# Nanobody mutants against a DUF2442 protein

The target is a DUF2442 domain-containing protein from Variovorax.

Target sequence: MDEKICFIYSRDRKHRLAIFRRASGAFGSVEEYHFTNDEAGLEGWASFAPRTSYYADLDVAKRESIFDVSWPVGDEGFVSAADLS

Starting nanobody (the binder), numbered sequentially along the chain: QVQLVESGGGLVRTGGSLRLSCAASGSIDDDSLFKWYRQAPGLQREWIATIASSRRAKYASSVEGRFTGSRENEETVYLYLNNLEPEDTAVYYCEVVSVESGRFYWGQGTQVTVSS

The two are predicted to dock like this:
Amino acid sequence: MDEKICFIYSRDRKHRLAIFRRASGAFGSVEEYHFTNDEAGLEGWASFAPRTSYYADLDVAKRESIFDVSWPVGDEGFVSAADLS
Amino acid sequence: QVQLVESGGGLVRTGGSLRLSCAASGSIDDDSLFKWYRQAPGLQREWIATIASSRRAKYASSVEGRFTGSRENEETVYLYLNNLEPEDTAVYYCEVVSVESGRFYWGQGTQVTVSS
């Protein structure tokens, strides 16, 4: 199972980019969006299709994945998945 | 501490051209990305271009083919605005994304006004 390592959020907090480690040990990325469904009382994050790129290095994965995002990034930069609990 | 200064905005007629610049006043990482955004009155800020240190560039579909980004060096990028239309009127902002340092910087913006 792929493990999410870190995230970077959009300034409006409606989007984030997740960097994940594949079972192979290589890194990938996926864009996620925040959803709310007030009638069902649901909220959370949903994923677009994962990007097909494979990176051997985490720093490369971060840099290359940020290149492709289309939204303003927030001031926090990348945050560790472990710190989000 | 890095400060970003956008410049080159102004008043131009439909079909005209401008060159915007974004210059960092301090040292930034060699692998930093420059991003351009614009914000029209009453609208949310819209991403329009990303220029990497390798000079690889990506554009929003709304401006692709008309706007061209170039990176002169690690601290300075340009955005060439061609075939401008009144709908391109906005404040244009640059952002530097320094992945290695975890720092993100914004400029104050430069106004572009396109008259019919």

All structures and binding changes described here are computational predictions rather than laboratory measurements.

## 1. Mutant S32A/V97I

The S32A/V97I mutant scores above the starting nanobody and becomes the best design so far. The start has no reliable placement on the target, whereas the mutant docks with CDR3 Ile97 against target Ile66. Ala32, in CDR1, makes no consistent contact. The larger hydrophobic side chain at 97 may anchor the complex, although the two changes are not separated.

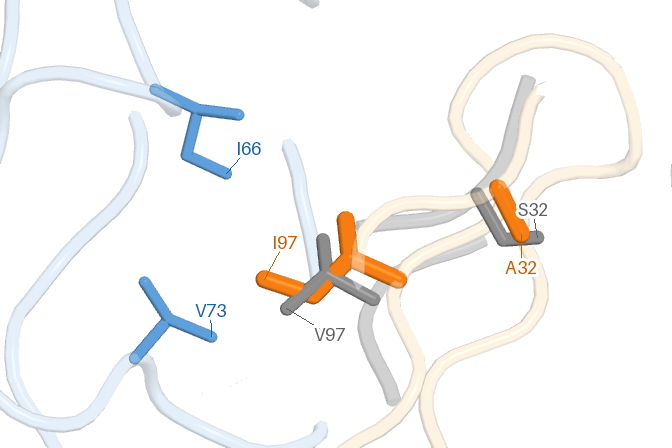
V97I and S32A with target Ile66 and Val73, showing old side chains in gray, new ones in orange and target residues in blue. In every panel, a dashed line is a polar contact in that particular model; only those that persist from model to model count as bonds in the text.

## 2. Mutant K35Y/V99E/E100R

With K35Y/V99E/E100R, predicted affinity falls sharply, and the model no longer settles on a pose. Binder Lys35 had hydrogen-bonded to the backbone of target Ile66 and Val69, an arrangement tyrosine is unlikely to reproduce. Binder Val99 had rested against target Lys62 and Arg63, where glutamate may be too polar. These losses could outweigh relieving the repulsion between binder Glu100 and target Asp59.

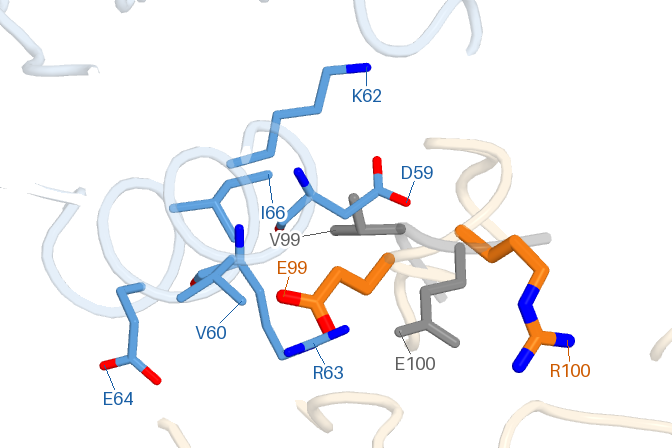
V99E and E100R laid onto the earlier pose, with target Asp59, Lys62 and Arg63.

## 3. Mutant R56W/K58T/V99L

R56W/K58T/V99L is far less likely to bind, by the model, and its placement is uncertain. In CDR2, Arg56 and Lys58 had formed salt bridges with target Glu64 and Asp68, respectively, while both lay against Phe67. Their replacements are uncharged, and leucine alters the shape presented to target Lys62 and Arg63. Any of these could contribute.

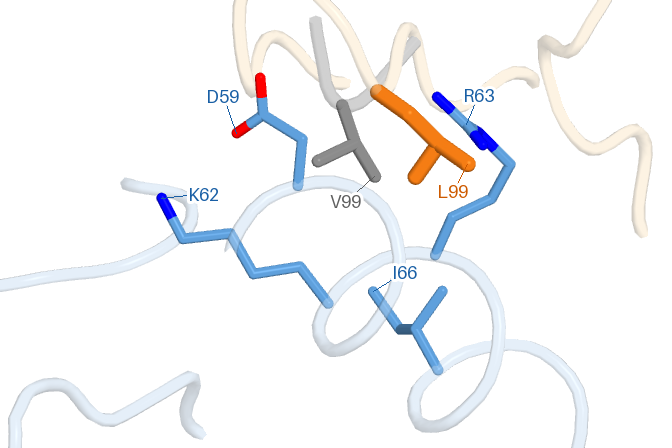
V99L laid onto the earlier pose, with target Asp59, Lys62, Arg63 and Ile66.

## 4. Mutant D30R/I97V/S98L

The D30R/I97V/S98L mutant underperforms in silico and lacks a dependable pose. Binder Asp30 and Ser98 had no persistent target contacts, while Ile97 touched target Ile66. Shortening it to valine is therefore the most direct suspect, though indirect effects of the other changes remain possible.

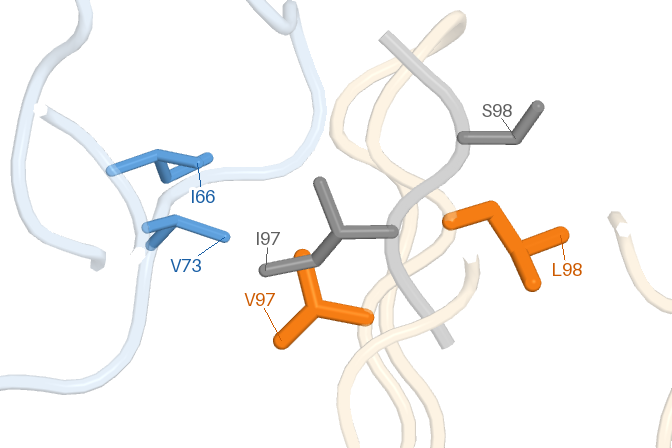
I97V and S98L with target Ile66 and Val73.

## 5. Mutant E100R/G102S

E100R/G102S is predicted to bind more tightly, and both CDR3 changes are carried forward. Binder Glu100 had placed a negative charge beside target Asp59. Arg100 only grazes that aspartate, suggesting relief from repulsion more than a strong new attraction. Position 102 has no stable contact before or after, and binder Lys35 now leans on target Ile66.

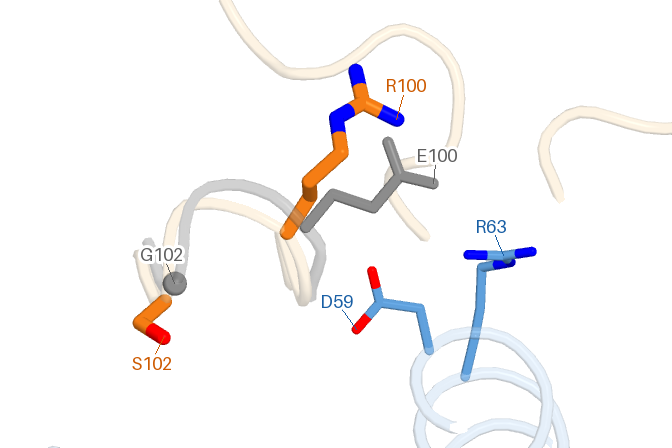
E100R and G102S with target Asp59 and Arg63.

## 6. Mutant R56E

R56E alone scores below the best design so far, leaving no well-defined complex. Binder Arg56 had paired with target Glu64 and lain against Phe67. Glutamate would set one acid against another and offer the ring less surface, a likely explanation for the decline.

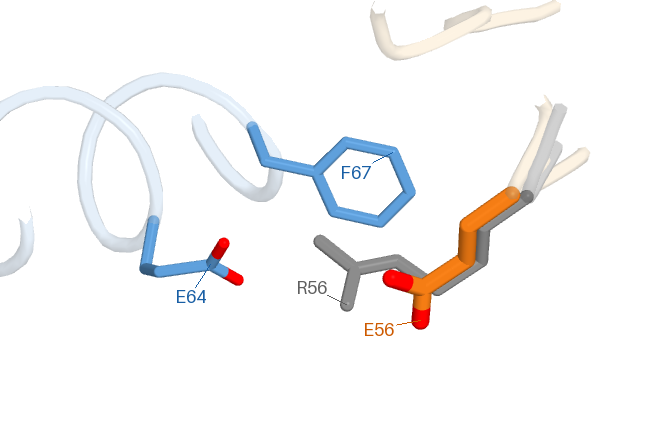
R56E with target Glu64 and Phe67.

## 7. Mutant R55F

Predicted affinity rises with R55F, which is retained. Neither arginine nor phenylalanine at this CDR2 position touches the target consistently, so local contacts do not explain the gain. Elsewhere, binder Glu95 now meets target Pro72 and hydrogen-bonds to the Val73 backbone, and binder Val99 reaches target Asp59.

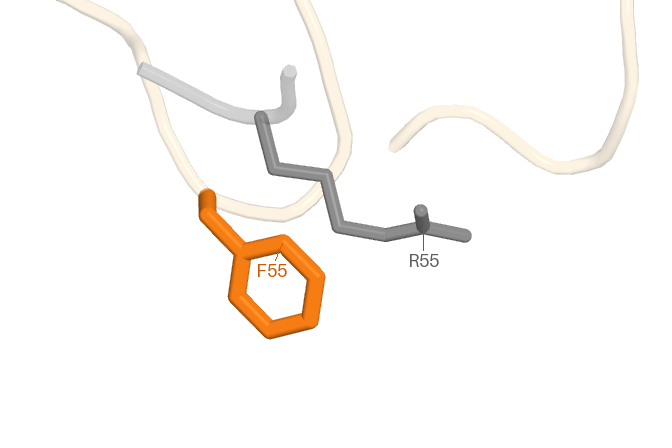
R55F, with no target residue near enough to be drawn.

## 8. Mutant I97V/F104R

I97V/F104R is predicted to bind much more weakly, with no trustworthy pose. Binder Ile97 had contacted target Ile66, and Phe104 had covered target Ile8, Val73 and Gly77. The mutant trims one hydrophobic residue and replaces the other with a charge, probably a poor match for this nonpolar surface.

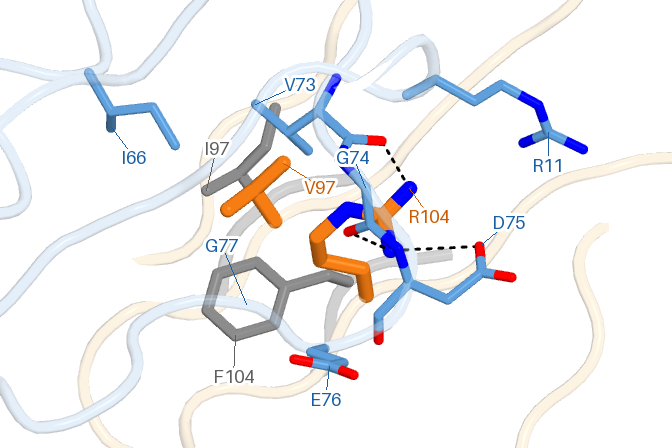
F104R and I97V with target Ile66, Val73, Gly74 and Gly77.

## 9. Mutant E95V/V99I/F104A

The E95V/V99I/F104A mutant outperforms the best design so far in silico and replaces it. Binder Val95 gives up the glutamate's contacts with target Pro72 and the Val73 backbone, merely brushing Val73. Ile99 keeps the valine's partners, target Asp59, Lys62 and Arg63, while Ala104 leaves the hydrophobic patch for target Asp75.

Binder Lys35 and Tyr37 gain hydrogen bonds to the backbone of target Phe67 and Ser70, respectively, although binder Lys58 loses its bond to the Asp68 backbone and Arg100 leaves Asp59. Smaller residues may let the nanobody settle differently, but no single change can be credited.

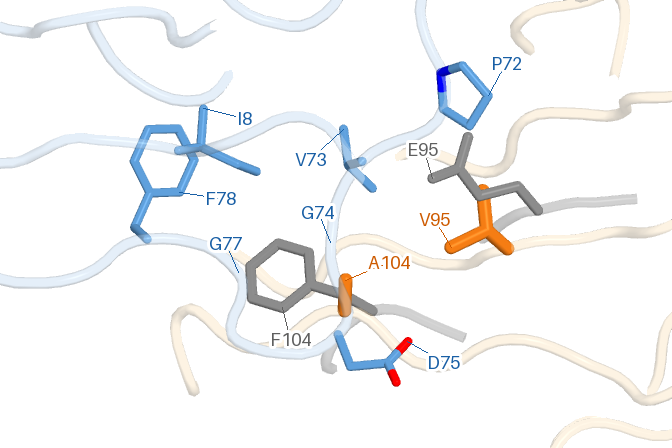
F104A and E95V with target Ile8, Pro72, Val73 and Asp75.

## 10. Mutant R56Y/V95N

R56Y/V95N scores about level with the best design so far and is not adopted. Binder Tyr56 trades the salt bridge with target Glu64 for a hydrogen bond, keeps the Phe67 contact and removes a positive charge near target Arg63. Asn95, like valine, only skims target Val73, and binder Lys35 loses its bond to the Phe67 backbone. Position 56 apparently can do without a charge.

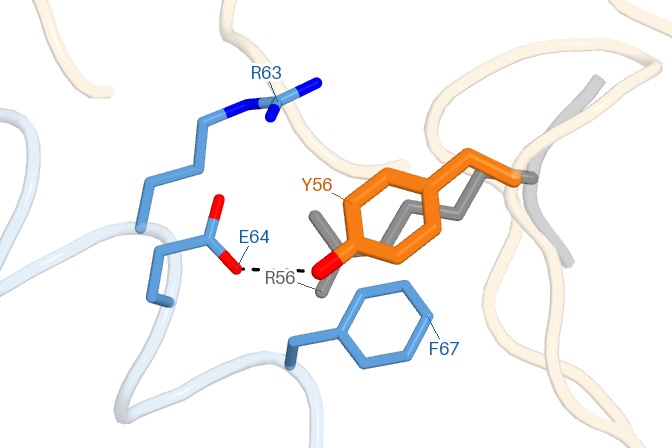
R56Y with target Arg63, Glu64 and Phe67.

## 11. Mutant I99V/S102G/A104F

Restoring the original residues through I99V/S102G/A104F lowers predicted affinity. Binder Phe104 spreads over target Ile8, Ile66, Val73, Gly77 and Phe78, and Val99 keeps the isoleucine's partners while adding Phe78. However, Gly102 lacks the hydrogen bond that serine had been making to target Lys62, and the bonds from binder Lys35 and Tyr37 to the target's Phe67 and Ser70 backbone disappear. The extra hydrophobic contact seems not to compensate.

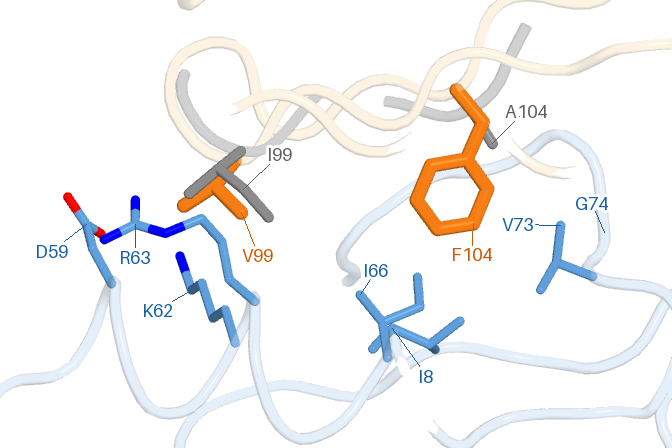
A104F and I99V with target Ile8, Lys62, Arg63, Ile66 and Val73.

## 12. Mutant L33F/A104G

L33F/A104G scores far below the best design so far. In CDR1, Phe33 contacts the same target residues as leucine (Arg63, Ile66 and Phe67), while Gly104 loosens the contact with target Asp75. The ring may crowd its site, or glycine may make CDR3 too flexible, but the contacts do not account for so large a fall.

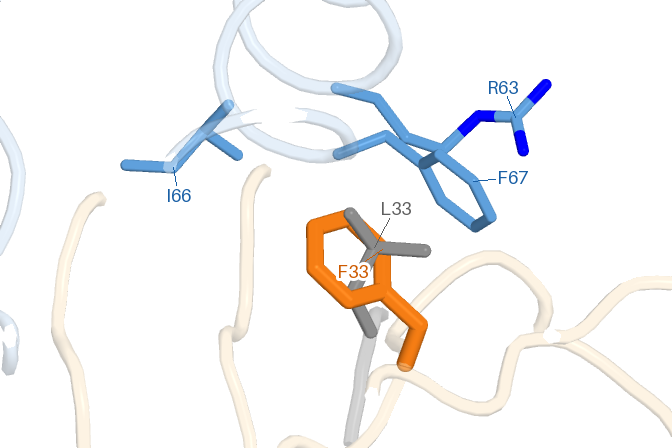
L33F with target Arg63, Ile66 and Phe67.

## 13. Mutant S102W

The S102W mutant is less likely to bind, by the model. Binder Trp102 touches target Asp59, Lys62, Arg63, Ile66, Gly77 and Phe78, but forfeits the serine's hydrogen bonds to Lys62 and the Phe78 backbone. Binder Tyr37, Ile97 and Ile99 also lose packing against target Ser70, Val73 and Asp59, respectively, suggesting that the bulky indole displaces other parts of the interface.

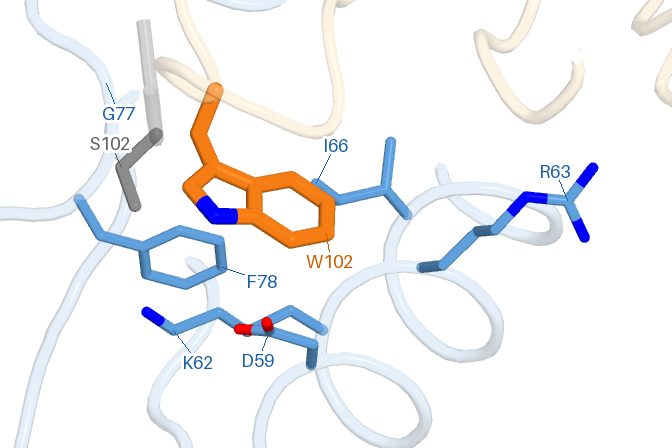
S102W with target Lys62, Arg63, Ile66 and Phe78.

## 14. Mutant L33S

L33S is predicted to bind more weakly. Binder Leu33 had nestled among target Arg63, Ile66 and Phe67, whereas the small, polar serine scarcely reaches Phe67. A salt bridge appears between binder Asp31 and target Arg63, but apparently cannot replace the lost hydrophobic packing.

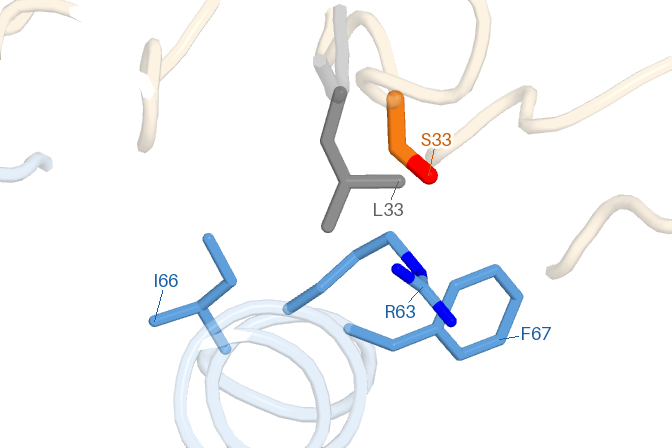
L33S with target Arg63, Ile66 and Phe67.

## 15. Mutant K58F/I99Q/S102W

K58F/I99Q/S102W underperforms severely in silico, and its docking is unresolved. Phenylalanine cannot keep the salt bridge from binder Lys58 to target Asp68, and glutamine puts a polar group where Ile99 lay against target Asp59, Lys62 and Arg63. Since S102W alone preserves a pose, these additional changes probably deepen the loss.

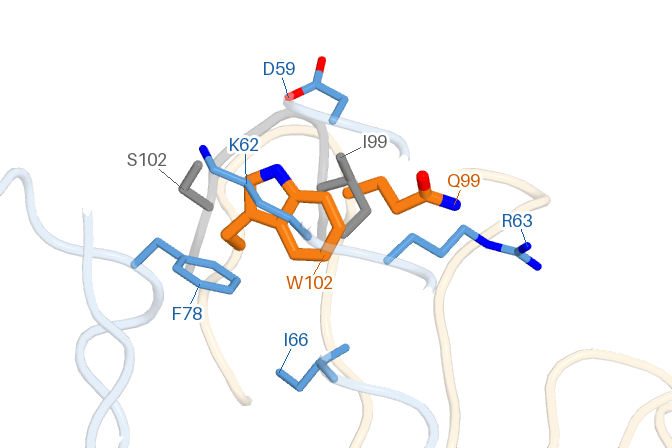
S102W and I99Q with target Asp59, Lys62, Arg63 and Phe78.

## 16. Mutant L33R/K58N/R103K

Predicted affinity drops steeply with L33R/K58N/R103K, and no convincing pose emerges. Binder Arg33 would bring a positive charge into the leucine's site beside target Arg63, Ile66 and Phe67, while Asn58 cannot form the salt bridge with target Asp68. R103K seems milder, as it conserves the charge of a residue that only lightly touched target Asp75, Glu76 and Gly77.

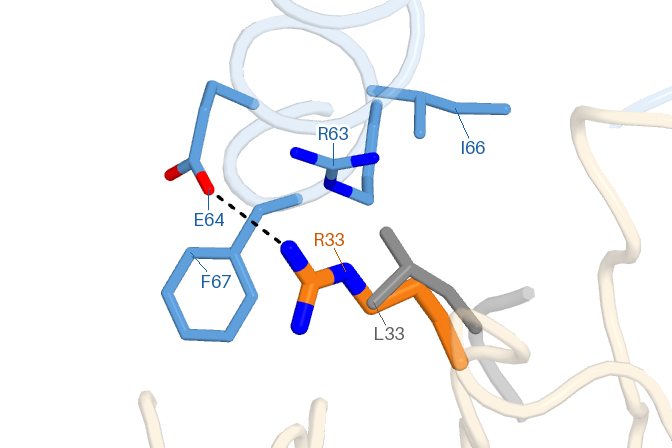
L33R with target Arg63, Ile66 and Phe67.

## 17. Mutant S102P

S102P is predicted to bind more tightly and is kept. Binder Pro102 gives up the serine's hydrogen bonds to target Lys62 and Phe78, making only glancing contact with Glu76 and Phe78. Its neighbours gain bonds instead: the Ile99 backbone to target Lys62, and the Arg103 backbone to that of target Glu76. Proline may hold CDR3 in a shape that favors these interactions.

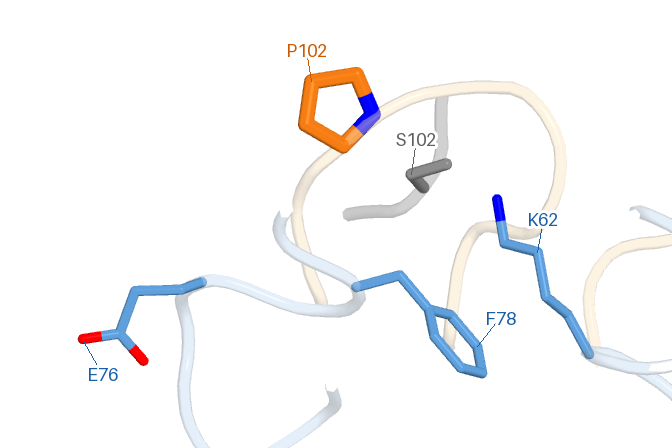
S102P with target Lys62, Glu76 and Phe78.

## The final design and what the target favors

The last mutant is the best overall. It scores far above the start, has a confidently predicted interface and carries S32A/R55F/E95V/V97I/V99I/E100R/G102P/F104A.

Final sequence: QVQLVESGGGLVRTGGSLRLSCAASGSIDDDALFKWYRQAPGLQREWIATIASSFRAKYASSVEGRFTGSRENEETVYLYLNNLEPEDTAVYYCVVISIRSPRAYWGQGTQVTVSS

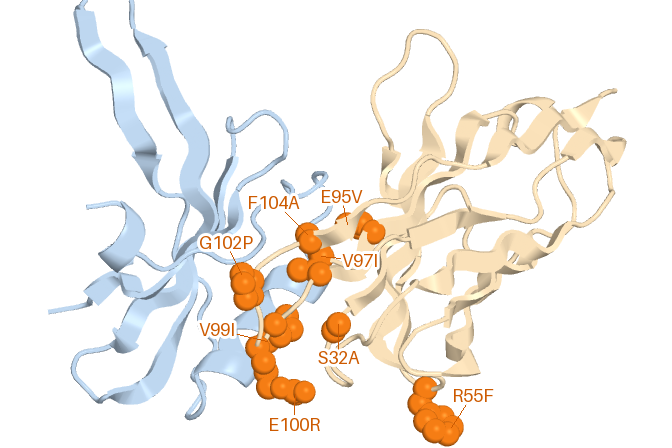
The final complex, with the target in pale blue, the binder in pale orange and side chains that differ from the start as orange spheres.

The predictions favor medium-sized aliphatic residues at the centre of the interface. Binder Leu33 fits against target Arg63, Ile66 and Phe67, Ile99 lies along Asp59, Lys62 and Arg63, and Ile97 ends up against Val73. No design with valine at 97 has a reliable pose, although that residue is never varied alone.

Around this centre, the modelled complex relies on polar partners. Binder Lys35 bonds to the backbone of target Ile66, Phe67 and Val69, and framework Tyr37 and Trp106 engage the loop from Ser70 to Val73. Binder Lys58 pairs with target Asp68, and every mutant replacing it fares much worse, always alongside other changes. Position 56 suits a side chain that can both bond to target Glu64 and cover Phe67: arginine or, apparently, tyrosine.

In CDR3, the predictions favor compact Pro102 and Ala104, with the backbone of binder residues 103 and 104 bonding to target Glu76 and Asp75. Phe55 also helps in silico, for reasons its contacts leave unexplained. The features to avoid are a small polar residue at 33, tryptophan at 102, an acid facing target Glu64 and, less certainly, an acid beside target Asp59 or a polar side chain at 99.